# Substitutions in a minibinder against a trigger factor domain protein

The target is a trigger factor C-terminal domain-containing protein from Candidatus Saccharibacteria.

Target sequence: MFRLDEQFLKDIGLDGLPEEQKKPFLQHIYSELELRVGTKLSDGLSDEQLEEFEKIIDRDQEKIQSWLAEHAPAYLQEDAFKKLQEATKLPAEDPRLVAEFTATKWLEVNRPDYRQVVAQVLEELKQEIMTNRDTILGGISQQPPVSTPDDGQITQAS

Starting binder sequence: MRETRRQRYLNKYARRLLFIGFLFELREELEELEPYLSEEYVEELFEALREIYNYMLEDDDPKEVLEMAYKMKEKIEEIKEAVEERKKNQ

All structures and binding changes described here are computed predictions, not measurements.

## Round 1

R16S and L17F alter neighbors in binder helix 1. Arg16 forms a salt bridge with target Glu100 near the like-charged target Arg59, and Leu17 packs against target Tyr114.

The predicted effect is that binding weakens, so the starting sequence remains the working design. The variant cannot be placed reliably on the target, leaving no contacts to explain the loss.

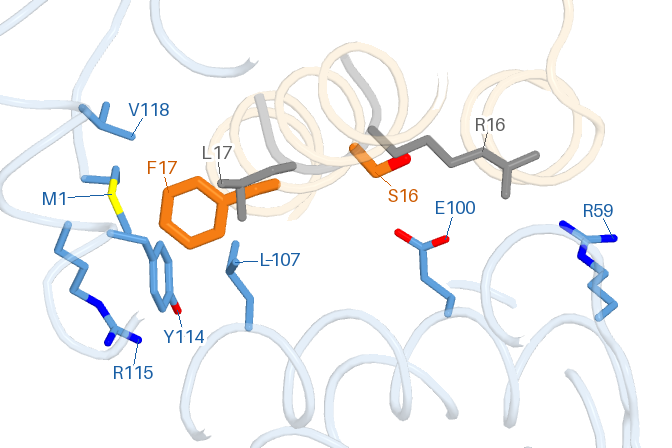
R16S and L17F near target Arg59, Glu100 and Tyr114, with old side chains gray, new ones orange and target residues blue. These views use one predicted model apiece and draw its polar contacts as dashes; the text follows the consensus of the predictions, so the two can differ.

## Round 2

This round combines E28F, N54H and E67Y. Binder Glu28 has no consistent partner, Asn54 (helix 2) hydrogen-bonds to the target Thr88 backbone, and Glu67 (helix 3) to target Gln27.

There is no real difference in predicted affinity, and none of the three is retained. His54 keeps the backbone bond and adds packing on target Thr88 and Leu90, Tyr67 reaches target Glu19 and Lys23, and Phe28 finds no partner. Lost backbone bonds to target Tyr30 may offset the gains.

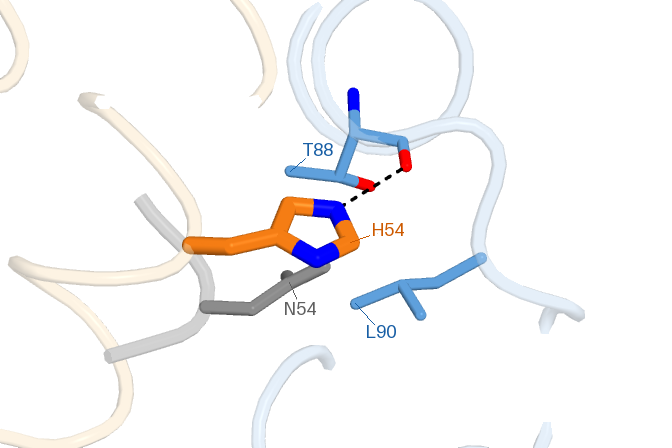
N54H beside target Thr88 and Leu90.

## Round 3

The substitutions are L10M, Y13L and Y70L. Binder Leu10 contacts target Ser42 and Phe53. Tyr13 lies against target Phe53, Ile57, Ala103, Thr104 and Leu107, hydrogen-bonding to Ala103 and Thr104. Tyr70 rests on target Lys23, Leu26 and Gln27.

This binder is predicted to engage the target more tightly and becomes the working design. Met10 additionally reaches target Gly38 and Leu41, Leu13 keeps Phe53, Ala103 and Leu107, and Leu70 keeps Lys23 and Leu26. The largely nonpolar surface around Phe53 may suit aliphatic side chains, although no single substitution can be credited.

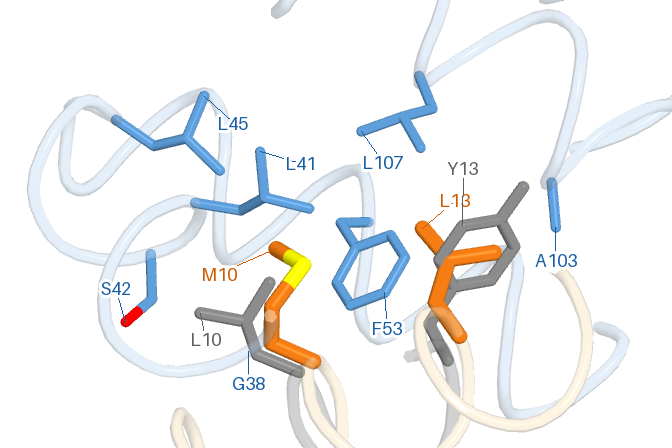
Y13L and L10M among target Gly38, Leu41, Phe53, Ala103 and Leu107.

## Round 4

N11M, R50L and K73W each alter a different binder helix. Asn11 contacts target Glu34, Arg50 lies on target Thr88 and Lys89, and Lys73 sits near the like-charged target Arg3.

Predicted engagement fades, and the variant is set aside. Met11 adds target Leu35, Leu50 keeps its partners, and Trp73 meets target Asp5. These contacts do not explain the decline, though packing lost elsewhere, on target Leu26, Ile57 and Thr88, may contribute.

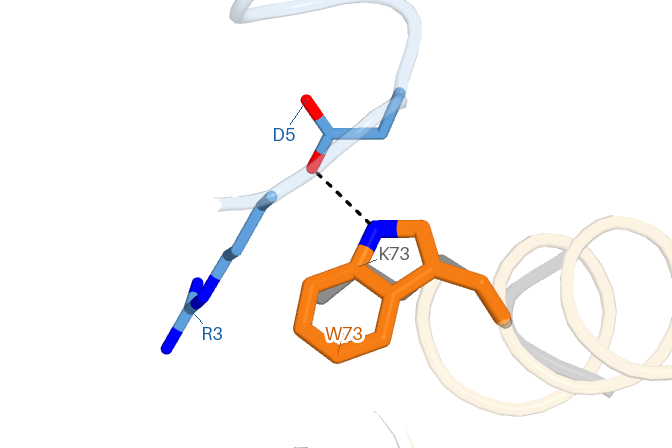
K73W near target Arg3 and Asp5.

## Round 5

F24R, E25R and E29K add positive charge to binder helix 1. Phe24 packs against target Lys83 and Leu84, Glu25 grazes target Arg3, and Glu29 forms a salt bridge with it.

The variant is a weaker predicted binder than the working design and is dropped. Arg24 and Lys29 make only marginal contact, while Arg25 approaches Arg3. Lost aromatic packing and repulsion in place of a salt bridge are plausible causes.

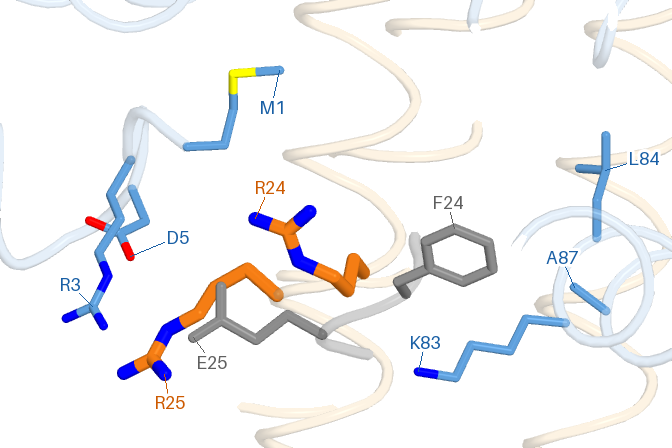
E25R and F24R with target Met1, Arg3, Lys83 and Leu84.

## Round 6

Next come F24L, E29F and L70I. Binder Phe24 rests on target Lys83 and Leu84, Glu29 pairs with target Arg3, and Leu70 contacts target Lys23 and Leu26.

Binding is predicted to be much weaker, and the working design stands. None of the new side chains holds a consistent target contact, so hydrophobicity alone appears insufficient. As in round 5, Phe24 and Glu29 are removed together, and their contributions cannot be separated.

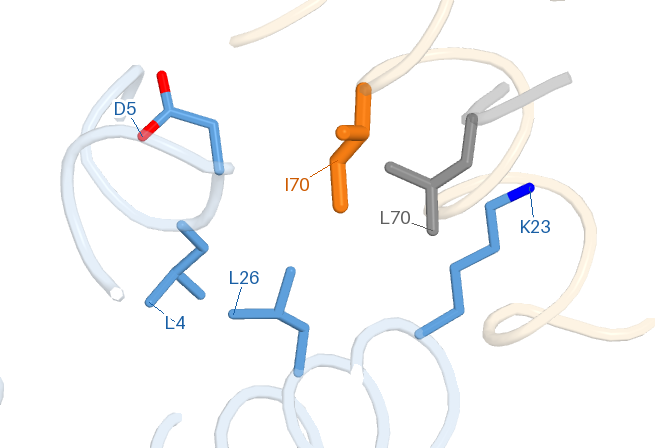
L70I near target Lys23 and Leu26.

## Round 7

This round introduces Y9K, A14V and E74D. Binder Tyr9 covers target Phe53, Glu54, Ile57 and Asp58, hydrogen-bonding to the last. Ala14 contacts target Glu34 and Val37, and Glu74 lies near the like-charged target Glu19.

The result is a predicted gain in affinity, and all three are carried forward. Lys9 keeps Phe53 and Ile57 and forms a salt bridge with Asp58. Val14 packs on Val37, while Asp74 sits near another acid, target Glu6. Lysine plausibly suits this site by pairing a nonpolar stem with a charged tip, but its effect is not isolated.

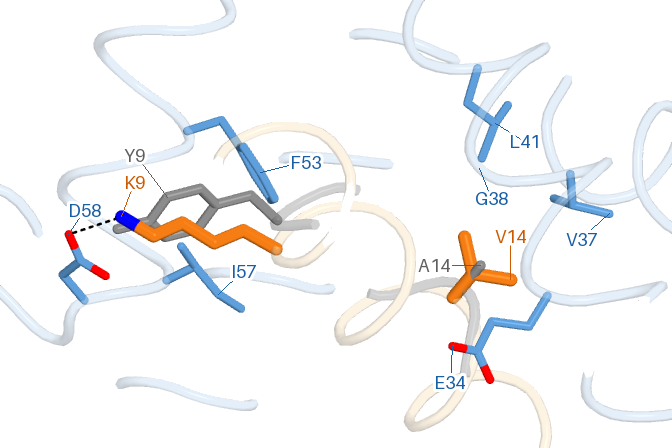
Y9K and A14V with target Val37, Phe53, Ile57 and Asp58.

## Round 8

K9L, R16N and L17A all fall in binder helix 1. Lys9 and Arg16 form salt bridges with target Asp58 and Glu100, respectively, and Leu17 contacts target Thr104 and Tyr114.

This binder is expected to engage about as tightly as the working design and is not adopted. Leu9 packs on target Phe53, Glu54 and Ile57, Asn16 hydrogen-bonds to Glu100, and Ala17 makes little contact. Binder Arg5 now pairs with Asp58, and Leu13 reaches target Ile57 and Trp106, which may compensate.

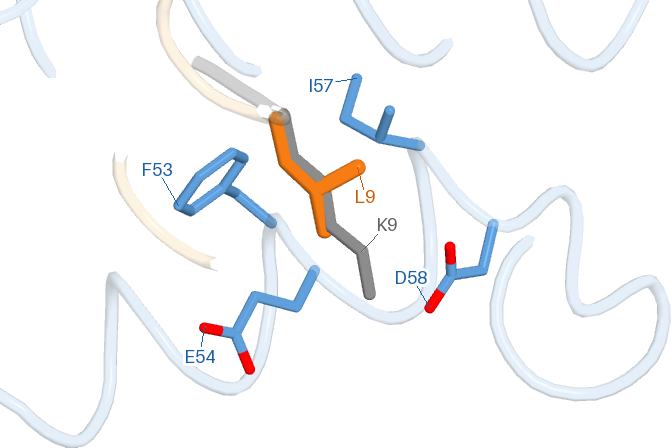
K9L against target Phe53, Glu54, Ile57 and Asp58.

## Round 9

R6E and K9A replace two basic binder residues. Arg6 packs on target Leu50 and pairs with target Glu54, while Lys9 spans target Phe53, Ile57 and Asp58.

Modelled engagement weakens, and neither is kept. Glu6 retains the packing but puts negative charge beside Glu54, and Ala9 reaches only Phe53. Losing both salt bridges to this acidic stretch, along with the Ile57 contact, probably accounts for the decline.

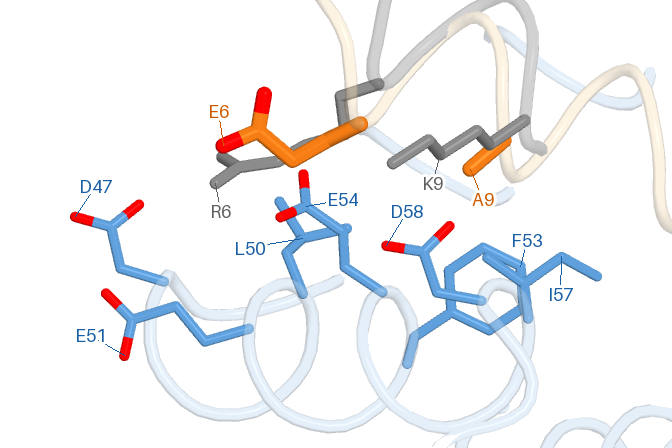
R6E and K9A facing target Leu50, Phe53, Glu54 and Asp58.

## Round 10

The substitutions are K9E, R15Q and L17Q. Binder Lys9 pairs with target Asp58, Arg15 pairs with target Glu34, and Leu17 lies against target Thr104 and Tyr114.

The variant is a weaker predicted binder and is discarded. Glu9 still packs on target Phe53 and Ile57, Gln15 hydrogen-bonds to target Tyr30, and Gln17 to Thr104. Removing positive charge opposite an acidic surface may be the cost, even though binder Arg2 and Arg5 form new salt bridges.

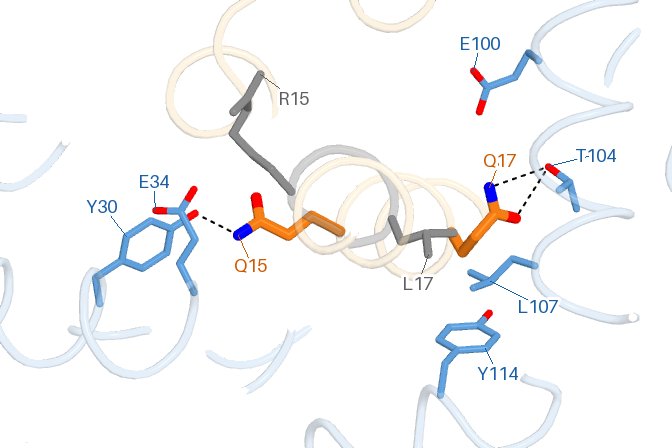
L17Q and R15Q with target Tyr30, Glu34, Thr104 and Tyr114.

## Round 11

E25L and L57F are made together. Binder Glu25 forms a salt bridge with target Arg3. Leu57, in helix 2, contacts target Glu100 and makes a backbone hydrogen bond to target Arg59.

Binding is predicted to be neither stronger nor weaker, so the working design is unchanged. Leu25 packs on target Met1 and Arg3, and Phe57 keeps the old contacts while adding target Leu84, Thr88 and Leu90. The extra packing may simply balance the lost salt bridge.

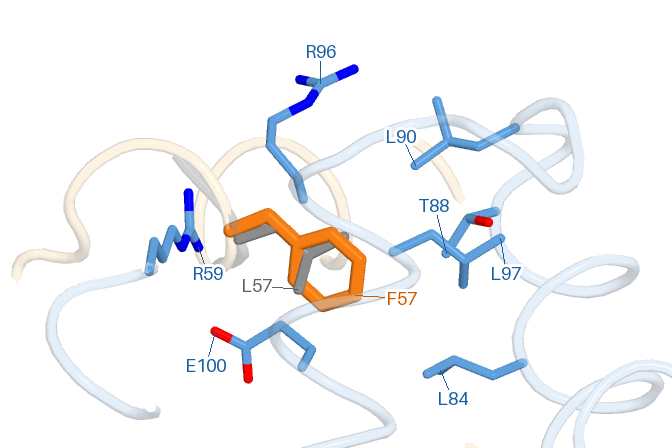
L57F among target Arg59, Leu84, Thr88, Leu90 and Glu100.

## Round 12

Y53L and N54H are adjacent in binder helix 2. Tyr53 packs on target Ala87 and Thr88, while Asn54 now only brushes target Thr88 and Leu90.

Computed affinity rises, and the pair enters the working design. Leu53 keeps both contacts, His54 packs on Thr88 and hydrogen-bonds to its backbone, and binder Phe24 and Arg27 gain contact with Ala87. The smaller leucine may let these helices settle closer. N54H brought no net gain in round 2, so its value may depend on context.

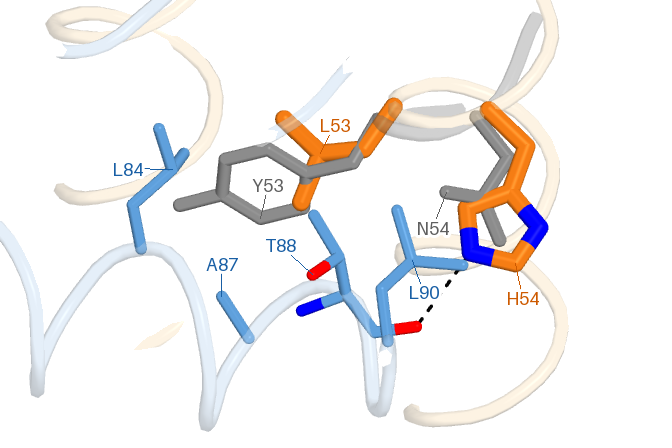
Y53L and N54H beside target Ala87, Thr88 and Leu90.

## Round 13

This round combines L17I, F22R and R27Y. Binder Leu17 contacts target Thr104 and Tyr114, Phe22 grazes target Leu4 and Tyr30, and Arg27 rests on target Ala87.

This binder is predicted to engage less tightly and is not retained. Ile17 and Tyr27 keep the same partners, but Arg22 lies near target Arg3, and binder Leu18 loses target Tyr30. Disturbed packing around Tyr30 is a possible cause.

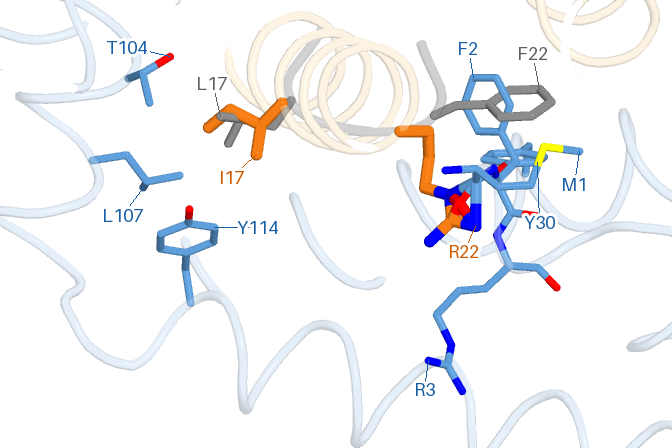
L17I and F22R with target Arg3, Tyr30, Thr104 and Tyr114.

## Round 14

E28F, E67Y and K71D alter peripheral binder positions. Glu28 has no stable partner, while Glu67 and Lys71 lightly contact target Gln27 and Lys23, respectively.

Predicted engagement remains steady, and the working design is kept. Tyr67 packs on Lys23, Asp71 forms a salt bridge with it, and Phe28 again finds no partner. Contacts at this edge may be too exposed to add much.

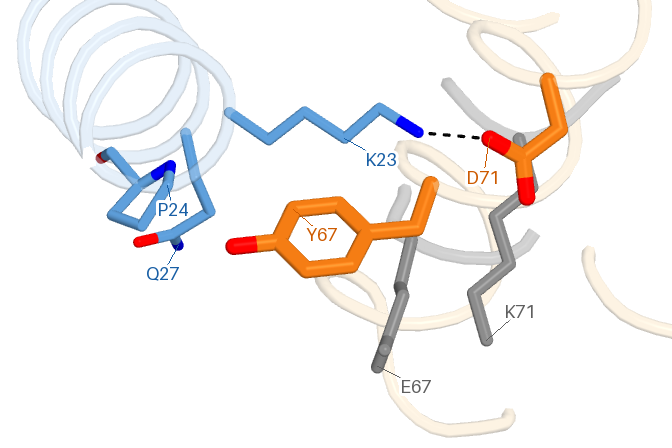
E67Y and K71D near target Lys23 and Gln27.

## Round 15

V14W, R16G and F24W lie along binder helix 1. Val14 packs on target Glu34 and Val37, Arg16 pairs with target Glu100, and Phe24 contacts target Lys83, Leu84 and Ala87.

The variant is a far weaker predicted binder and is dropped. Trp14 extends to target Tyr114 and Val118, Gly16 nearly loses Glu100, and Trp24 loses Leu84. The bulky rings may crowd the interface, and glycine may destabilize the helix.

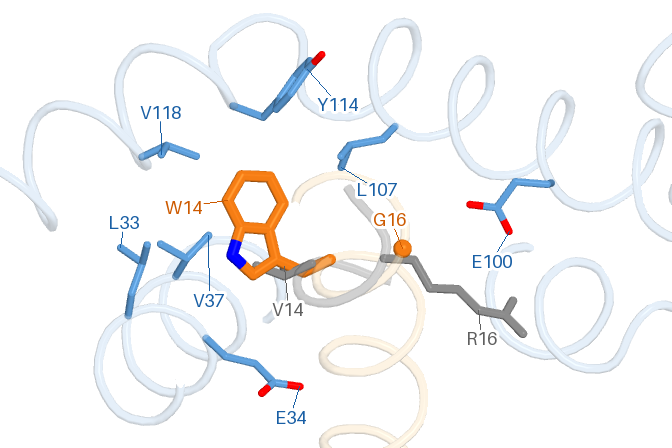
V14W and R16G with target Glu34, Val37, Glu100, Tyr114 and Val118.

## Round 16

The substitutions are L17I, L18E and R50K. Binder Leu17 contacts target Thr104 and Tyr114, Leu18 contacts target Phe2, Tyr30 and Leu33, and Arg50 contacts target Thr88 and Lys89.

The predicted effect on binding is neutral, and none is carried forward. Ile17 adds target Leu107, and Lys50 keeps its partners. Glu18 leaves the hydrophobic patch for target Met1 and a hydrogen bond to Tyr114, which may offset the lost packing. L17I thus seems unlikely to explain round 13 alone.

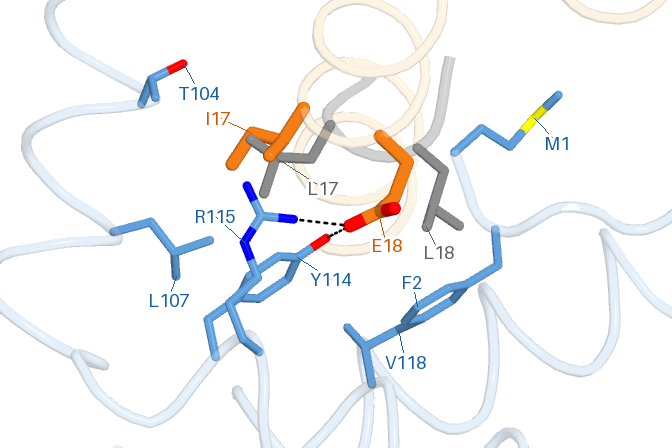
L18E and L17I with target Met1, Phe2, Leu107 and Tyr114.

## Round 17

L13V is paired with the reversion L70Y. Binder Leu13 packs on target Phe53, Ala103 and Leu107, and Leu70 on target Lys23 and Leu26.

There is no real difference in computed affinity, and the working design stays. Val13 trades Leu107 for target Ile57, while binder Met10 picks up Leu107. Tyr70 adds target Tyr30 and a hydrogen bond to the target Leu4 backbone. This tolerance hints that the gain in round 3 owes more to positions 10 and 13.

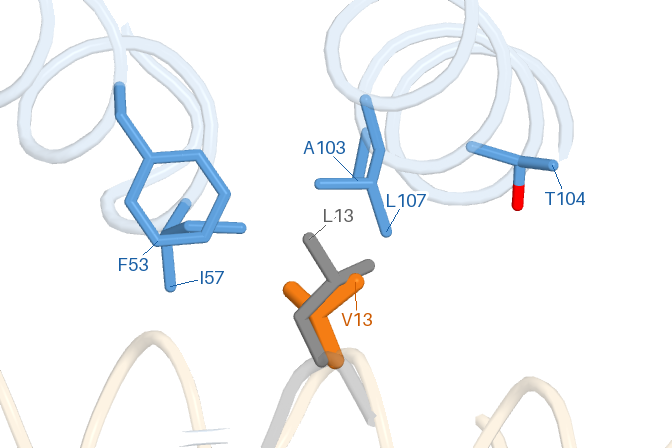
L13V among target Phe53, Ile57, Ala103 and Leu107.

## Final design

The best design overall comes from round 12 and carries Y9K, L10M, Y13L, A14V, Y53L, N54H, Y70L and E74D. It is predicted to bind far more strongly than the starting binder, with a confidently modelled interface.

Final binder sequence: MRETRRQRKMNKLVRRLLFIGFLFELREELEELEPYLSEEYVEELFEALREILHYMLEDDDPKEVLEMALKMKDKIEEIKEAVEERKKNQ

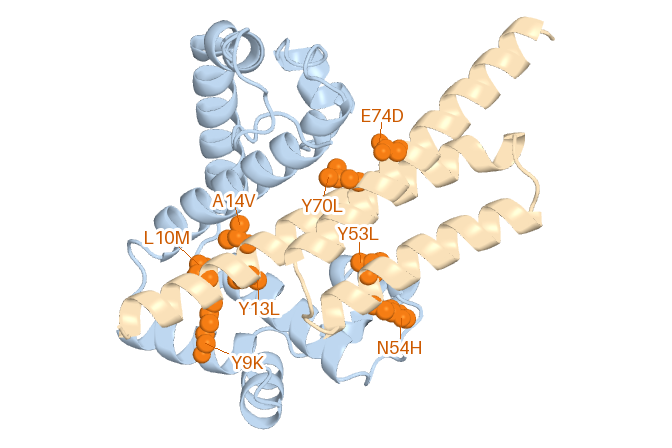
The final complex, with the target pale blue, the binder pale orange and side chains that differ from the start as orange spheres.

## What the target wants from a binder

Binder helix 1 carries most of the interface. The predictions favor moderately sized nonpolar side chains at positions 10, 13 and 14, against target Val37, Gly38, Phe53, Ala103 and Leu107. Around these, they favor basic residues at 6, 9 and 15, facing target Asp47, Glu54, Asp58 and Glu34. Leucine is tolerated at 9, and position 16 appears to need a side chain that reaches target Glu100, such as arginine or asparagine.

Further along, the predictions favor Phe24 on target Lys83, Leu84 and Ala87, and Glu29 opposite target Arg3. Leu53 and His54 suit target Ala87 and Thr88, and either leucine or tyrosine at 70 suits target Lys23 and Leu26.

They disfavor acids at binder positions 6 and 9, positive charge near target Arg3, replacement of Phe24, and tryptophan at 14 combined with glycine at 16. Extra contacts from positions 57, 67 and 71 bring no evident benefit. Because substitutions are always made in groups, each single-position preference remains an inference.